Reshaping a minibinder against a YwqK family antitoxin

The starting design is a 69-residue minibinder, with helices followed by three strands, and the prediction finds no settled way to seat it. Its target is a YwqK family antitoxin from a toxin-antitoxin system of Planctomycetota. Every structure and outcome here is a computed view of the interface, not a laboratory measurement.

Target sequence: MDAKWLDRDRIDTEIRTVDFSTLIYDHDFGIYCCHGEPFTGVSCGRHADGKLQSIVHHAEGQITGVSVAWYPNGQIKHYSEMHSDTLHGLHMEWANDGTKSTEQRYRRGELLTA

Starting binder: MEELLKIAEENLSPKAVEALKKLKPEELQRLLSIVKDDVTSVNVVRKDGKVIFHFRMKDGFFRFLTVED

In silico complex, binder last:
């Protein structure tokens, strides 16, 4: 995992996002759209104080790339690597005190066993 | 589980509901771990002979359940 994802404020400064609420899900094609087009970019959710709650990378309306969530205190909560709406790569979870609780790898949606 | 299936039947297509009824043990454990937290929406994608459930969590994160079709 790139260490930059631990730094929520840096990510908010460096990555341009749209609010996830502006995306419309097309149930016929199974894709997220912005202004009637398949969305490519990064969407976000925010806590009540305006800090990043989550980001999700999209490509051509599918969830692909990095997805991250942070606790209100700024501690990273979830990290996932996605490809075509499916877990593919690293998945990590933490408690709000910074203790890592989960580290798993997926291939095409299936959990890899060591 | 019966209560969860009733909610699913109200919000998902009949085909997606049938997939949920046929979960393998590991898939069921995954589903239960997902729904222990608040889910705000569920969307369904069919790809490569699989049914993929997109659970949007209250914190804005996605969790996924993949089921063989």
């Amino acid at each position: 995992m790139d260490a930059k994802w631990l730094d929520r404020d840096r990510i908010d400064t460096e990555i341009r996002t749209v609010d996830f609420s502006t995306l419309i899900y097309d149930h016929d094609f199974g894709i997220y759209c912005c202004h009637g087009e398949p969305f490519t970019g990064v969407s976000c959710g925010r806590h009540a104080d305006g800090k990043l709650q989550s980001i999700v990378h999209h490509a051509e309306g599918q969830i692909t790339g990095v997805s991250v969530a942070w606790y209100p205190n700024g501690q990273i909560k979830h990290y996932s690597e996605m490809h075509s709406d499916t877990l593919h790569g690293l998945h990590m979870e933490w408690a709000n005190d910074g203790t890592k609780s989960t580290e798993q790898r997926y291939r095409r949606g299936e959990l890899l066993t060591a | 589980m019966e209560e969860l299936l009733k909610i699913a039947e109200e919000n998902l297509s009949p085909k997606a509901v049938e997939a949920l009824k046929k979960l393998k043990p590991e898939e069921l454990q995954r589903l239960l771990s997902i729904v222990k937290d608040d889910v705000t929406s569920v969307n369904v994608v069919r790809k490569d002979g699989k049914v993929i459930f997109h659970f949007r969590m209250k914190d804005g994160f996605f969790r996924f359940l993949t089921v063989e079709d």

Each candidate is made from the template, meaning the best design so far, and compared with it. All edits are to the binder.

The first candidate is Arg56Asn, in the second strand, and predicted affinity decreases. A long, positive side chain becomes a short, neutral amide, but neither version docks reliably, so no particular contact can be blamed.

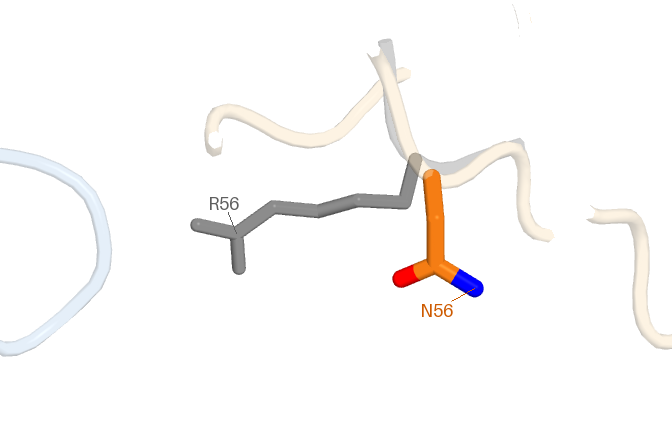
Arg56Asn is shown with the old binder laid onto the new pose, the old side chain gray and the new one orange; target residues, blue in these close-ups, are too distant to appear here. Here and below, any dashes link polar atoms that lie close in one sampled model; the text follows the consensus of the predictions, so the two can differ.

With His54Phe + Phe61Tyr, computed binding goes down. The second strand loses a ring that can hydrogen bond, while the third gains a hydroxyl. There is no dependable pose to explain the result.

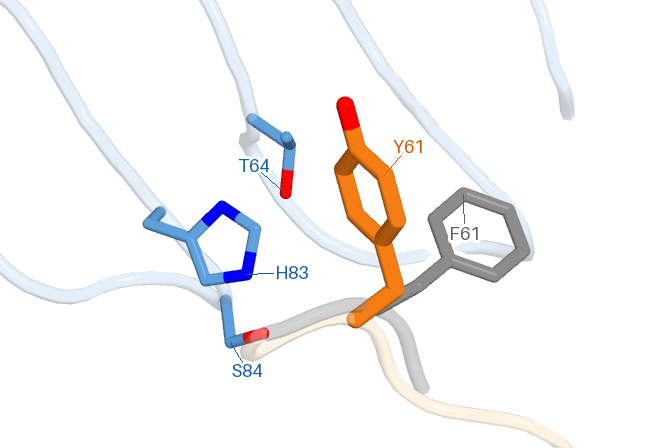
Phe61Tyr is shown near target Thr64, His83 and Ser84, with the old binder laid onto the new pose.

Arg56Tyr + Phe61Ile is predicted to diminish binding. It trades a charge for an aromatic ring on one strand and a ring for a branched aliphatic group on the next, and the binder's placement stays uncertain.

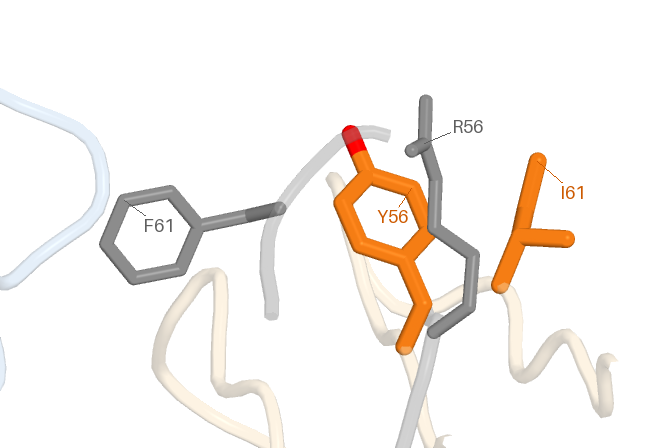
Arg56Tyr + Phe61Ile is shown with the old binder laid onto the new pose and no target residue within drawing range.

For Arg30Phe + Val45Tyr, predicted affinity decreases. Aromatic side chains often anchor interfaces, but adding these to the third helix and first strand yields no definite docking.

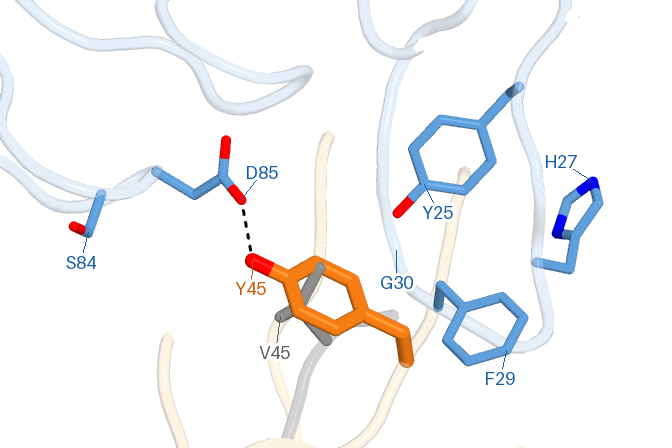
Val45Tyr is shown among target residues including Tyr25, His27, Gly30 and Asp85.

Asn43Met, in the first strand, leaves computed binding about the same. A flexible, nonpolar side chain in place of the amide does not settle the pose, and the edit is not kept.

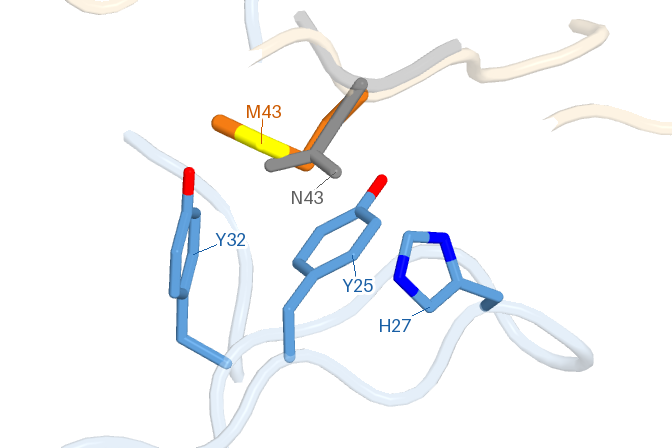
Asn43Met is shown beside target Tyr25, His27 and Tyr32.

At the same position, Asn43Leu is predicted to diminish binding. Branched leucine may be harder to accommodate than methionine, though there are no trustworthy contacts to check that against. The starting design remains the template.

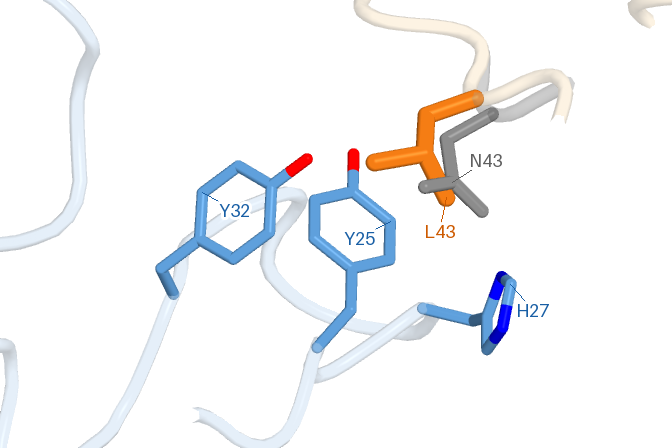
Asn43Leu is shown with target Tyr25, His27 and Tyr32.

With Lys50Arg + Arg63Gln, predicted affinity increases, and the binder now takes a defined position. Its Arg50, in the second strand, hydrogen bonds to the backbone of target Arg108, despite bringing two positive charges close together. Its Gln63, in the third strand, only grazes target Glu93. The guanidinium's reach and hydrogen-bonding capacity may help fix the pose, but either edit could be responsible. Both enter the template.

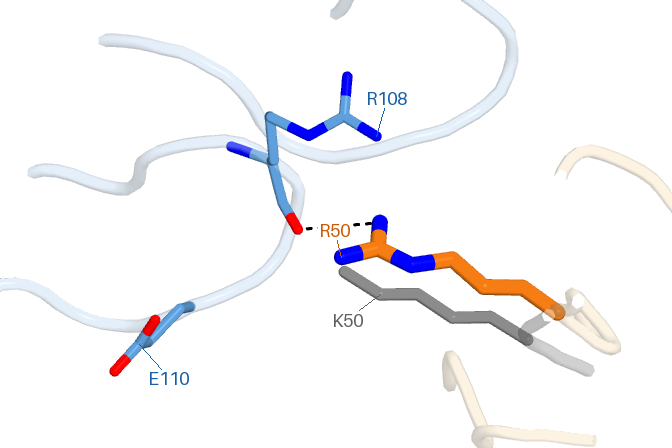
Lys50Arg is shown near target Arg108 and Glu110.

With Lys58Leu + Phe64Lys, computed binding goes down sharply and the pose becomes uncertain. In the template, loop residue Lys58 just brushes target Gln53, whereas Phe64, on the third strand, rests against target Ile63, Met82 and Asp85. Putting a charge into that largely hydrophobic patch is the likelier problem, although the edits are not separated.

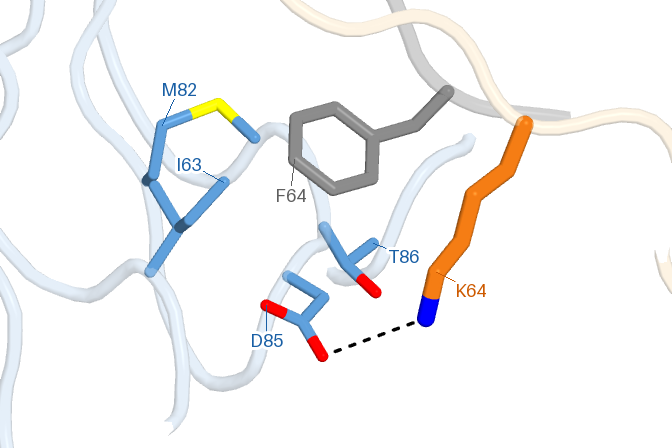
Phe64Lys is shown with target Ile63, Met82, Asp85 and Thr86.

Arg50Glu + Lys58Ile is predicted to diminish binding greatly, leaving no reliable docking. Glutamate might seem a natural partner for target Arg108, but the binder's Arg50 bonds to that residue's backbone, and a carboxylate cannot replace it as a donor. This candidate and the previous one also both make binder position 58 hydrophobic, so the lysine may matter more than its light contact suggests.

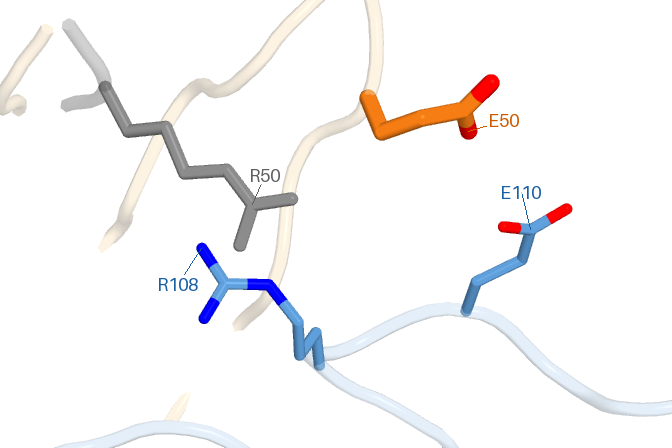
Arg50Glu is shown near target Arg108 and Glu110, with the variant laid onto the earlier design's pose.

Next comes Phe61Gly, and computed binding goes up. The phenylalanine lies against target Ser67, Val68, Ala69, His78, Ser80 and His91, while the glycine instead makes a backbone hydrogen bond to target Ser54. Elsewhere, binder Arg30 gains packing and a hydrogen bond with target His91, plus a salt bridge to target Glu93. In exchange, binder Asp59 loses its hydrogen bond to target His78, and binder Phe62 and Phe64 come away from target Ile63 and Asp85, respectively. Removing the ring probably lets the binder reseat with a better polar fit. Gly61 joins the template.

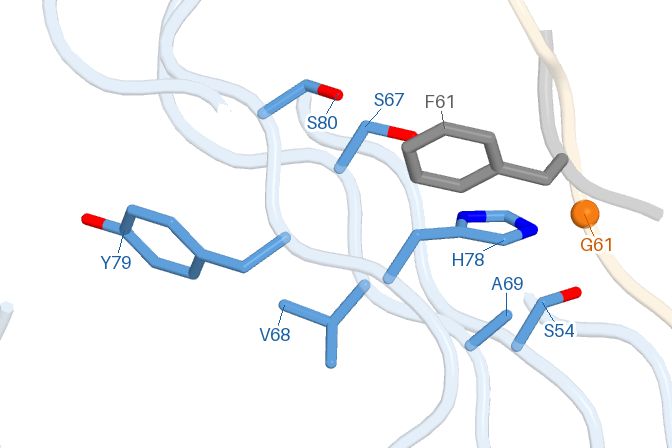
Phe61Gly is shown among target residues including Ser54, Ser67, Ala69, His78 and Ser80.

For Asn43Val + Arg56Pro, predicted affinity decreases steeply and the docking loses definition. The template's Asn43 leans on target Tyr25 and hydrogen bonds to target Tyr32, and its Arg56 lies against target Phe20. Valine's side chain cannot make that hydrogen bond, and proline tends to disrupt a strand, so either edit could do the damage.

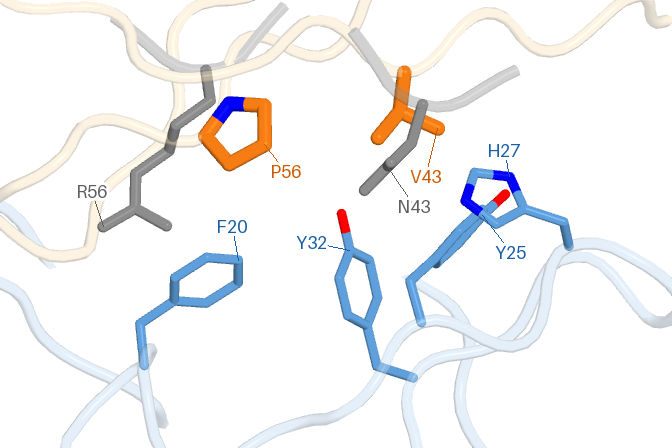
Asn43Val + Arg56Pro is shown with target Phe20, Tyr25, His27 and Tyr32.

Arg30Glu + Gly61Tyr sends computed binding far down, with no clear pose remaining. Glutamate puts a negative charge where the arginine pairs with target Glu93, and tyrosine restores bulk where the binder's backbone meets target Ser54. Repulsion and crowding are both plausible causes.

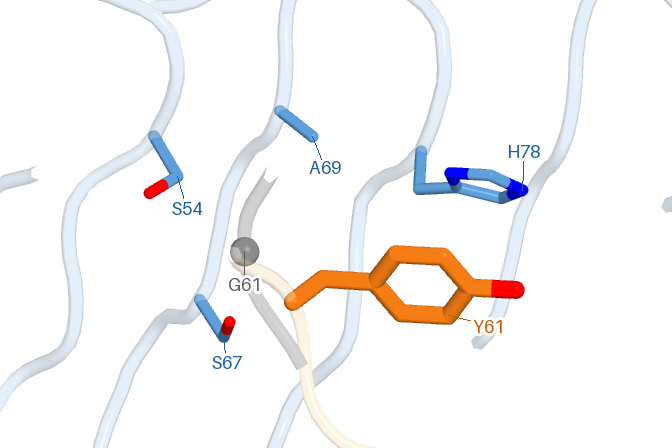
Gly61Tyr is shown beside target Ser54, Ser67, Ala69 and His78.

Leu32Pro, in the third helix, is predicted to diminish binding severely. The leucine has no consistent contact with the target, yet the pose is lost. Proline lacks the backbone NH that a helix relies on, so it probably distorts the segment carrying binder Arg30.

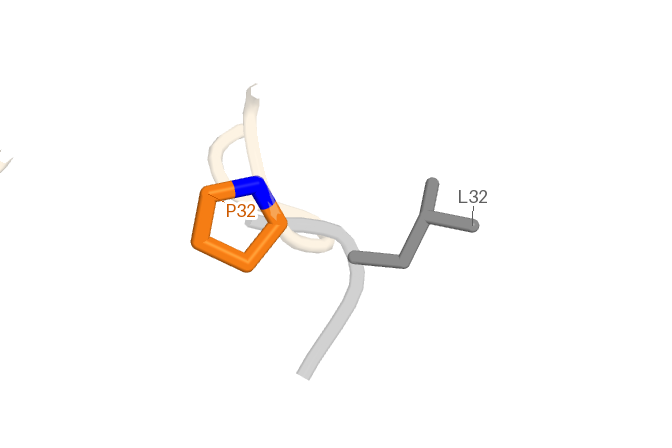
Leu32Pro is shown with no target residue near enough to draw.

With Ile34Leu, in the same helix, predicted affinity decreases by a large margin and the placement becomes unreliable. The isoleucine makes no lasting contact with the target, so the interface does not explain this. Moving the side chain's branch point may upset the binder's own packing.

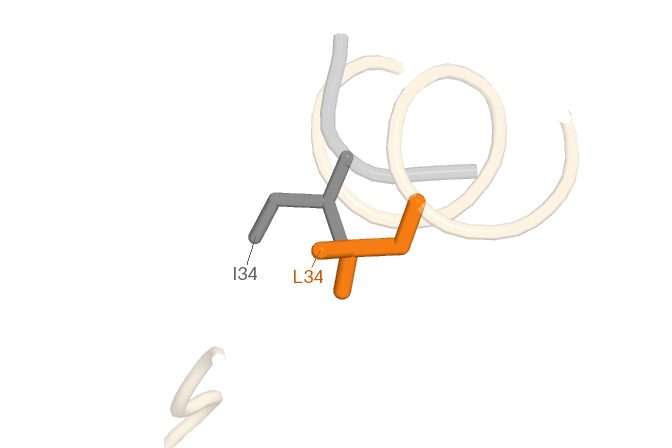
Ile34Leu is shown without target residues, as none lies close enough.

The next edit is Arg30Lys, and computed binding goes down sharply, taking the defined pose with it. Lysine keeps the positive charge, so charge alone seems insufficient. Arginine's flat guanidinium can lie against target His91, hydrogen bond to it and pair with target Glu93 all at once, which a single ammonium group probably cannot match.

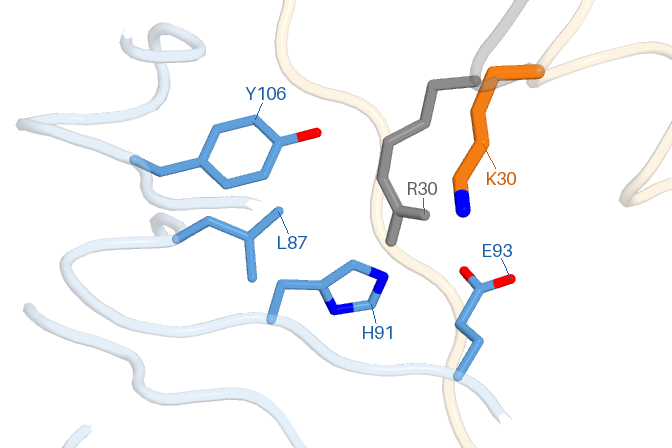
Arg30Lys is shown with target Leu87, His91, Glu93 and Tyr106.

Val45Lys, in the first strand, is predicted to boost binding. Valine simply sits against target Asp85. Lysine keeps that contact, adds a salt bridge to the carboxylate, and reaches target Gly30, packing against it and hydrogen bonding to its backbone. The binder gives up a backbone hydrogen bond from its Val44 to target Tyr25, and hydrogen bonds from its Lys47 to target Gln62 and the target's Ser84 backbone. The new interactions apparently outweigh these losses, and Lys45 is carried forward.

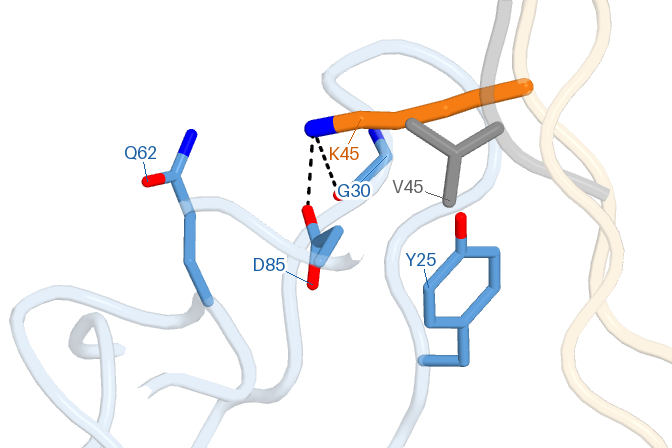
Val45Lys is shown with target Tyr25, Gly30, Gln62 and Asp85.

With Asn11Gln + Val44Ala, predicted affinity increases, and both edits are kept. Local contacts say little about why: binder position 11, in the first helix, has no steady target partner before or after, and position 44 only skims target Tyr25 either way. A salt bridge does appear between binder Asp59 and target Lys77, suggesting a small shift in seating that cannot be assigned to one edit.

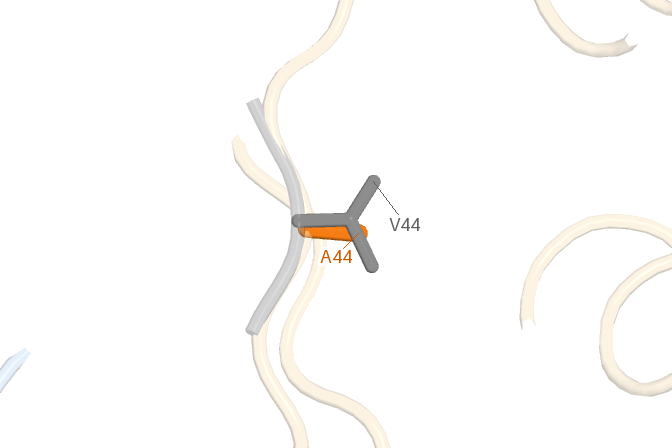
Val44Ala is shown with no target residue within drawing range.

That candidate is the best overall, combining Asn11Gln + Val44Ala + Val45Lys + Lys50Arg + Phe61Gly + Arg63Gln. Its predicted affinity is far above that of the start, and its interface is modelled with confidence.

Final binder: MEELLKIAEEQLSPKAVEALKKLKPEELQRLLSIVKDDVTSVNAKRKDGRVIFHFRMKDGGFQFLTVED

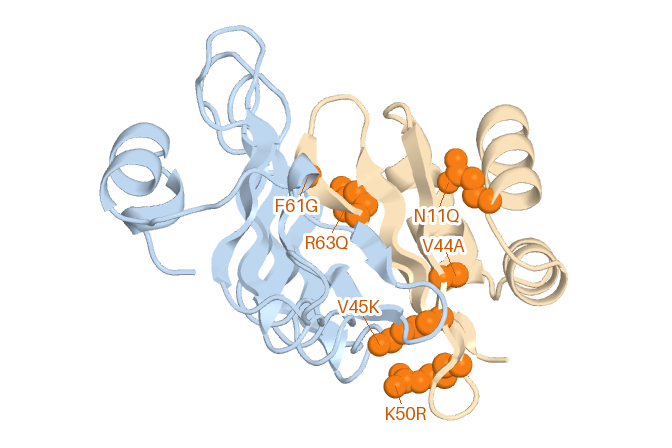
The whole final complex is shown with the target pale blue, the binder pale orange and the side chains that differ from the start as orange spheres.

Against this target, the predictions favor a binder whose strands present a central patch of aromatic and hydrophobic side chains. Binder Phe62 meets target Phe20, Tyr32 and Val56, while binder Phe64 covers target Ile63, Ser67, Ser80, Met82 and Leu87. Alongside, binder Ile52 rests on target Asp85 and Thr86, and binder Arg56 on target Phe20. The polar Asn43 and His54 of the binder both hydrogen bond to target Tyr32.

Around that patch, single edits give the clearest evidence of what the predictions prefer: arginine at binder position 30 for target His91 and Glu93, lysine at 45 for target Asp85 and Gly30, and glycine at 61, where the backbone meets target Ser54. The modelled interface also uses arginine at 50 to reach the backbone of target Arg108, and aspartates at 37 and 59 to pair with target Lys77.

The predictions argue against proline in the third helix, and even against the conservative Arg30Lys and Ile34Leu. Less certainly, because these edits come in pairs, they disfavor glutamate at binder positions 30 and 50, valine at 43, proline at 56, hydrophobic replacements at 58, renewed bulk at 61 and a positive charge at 64.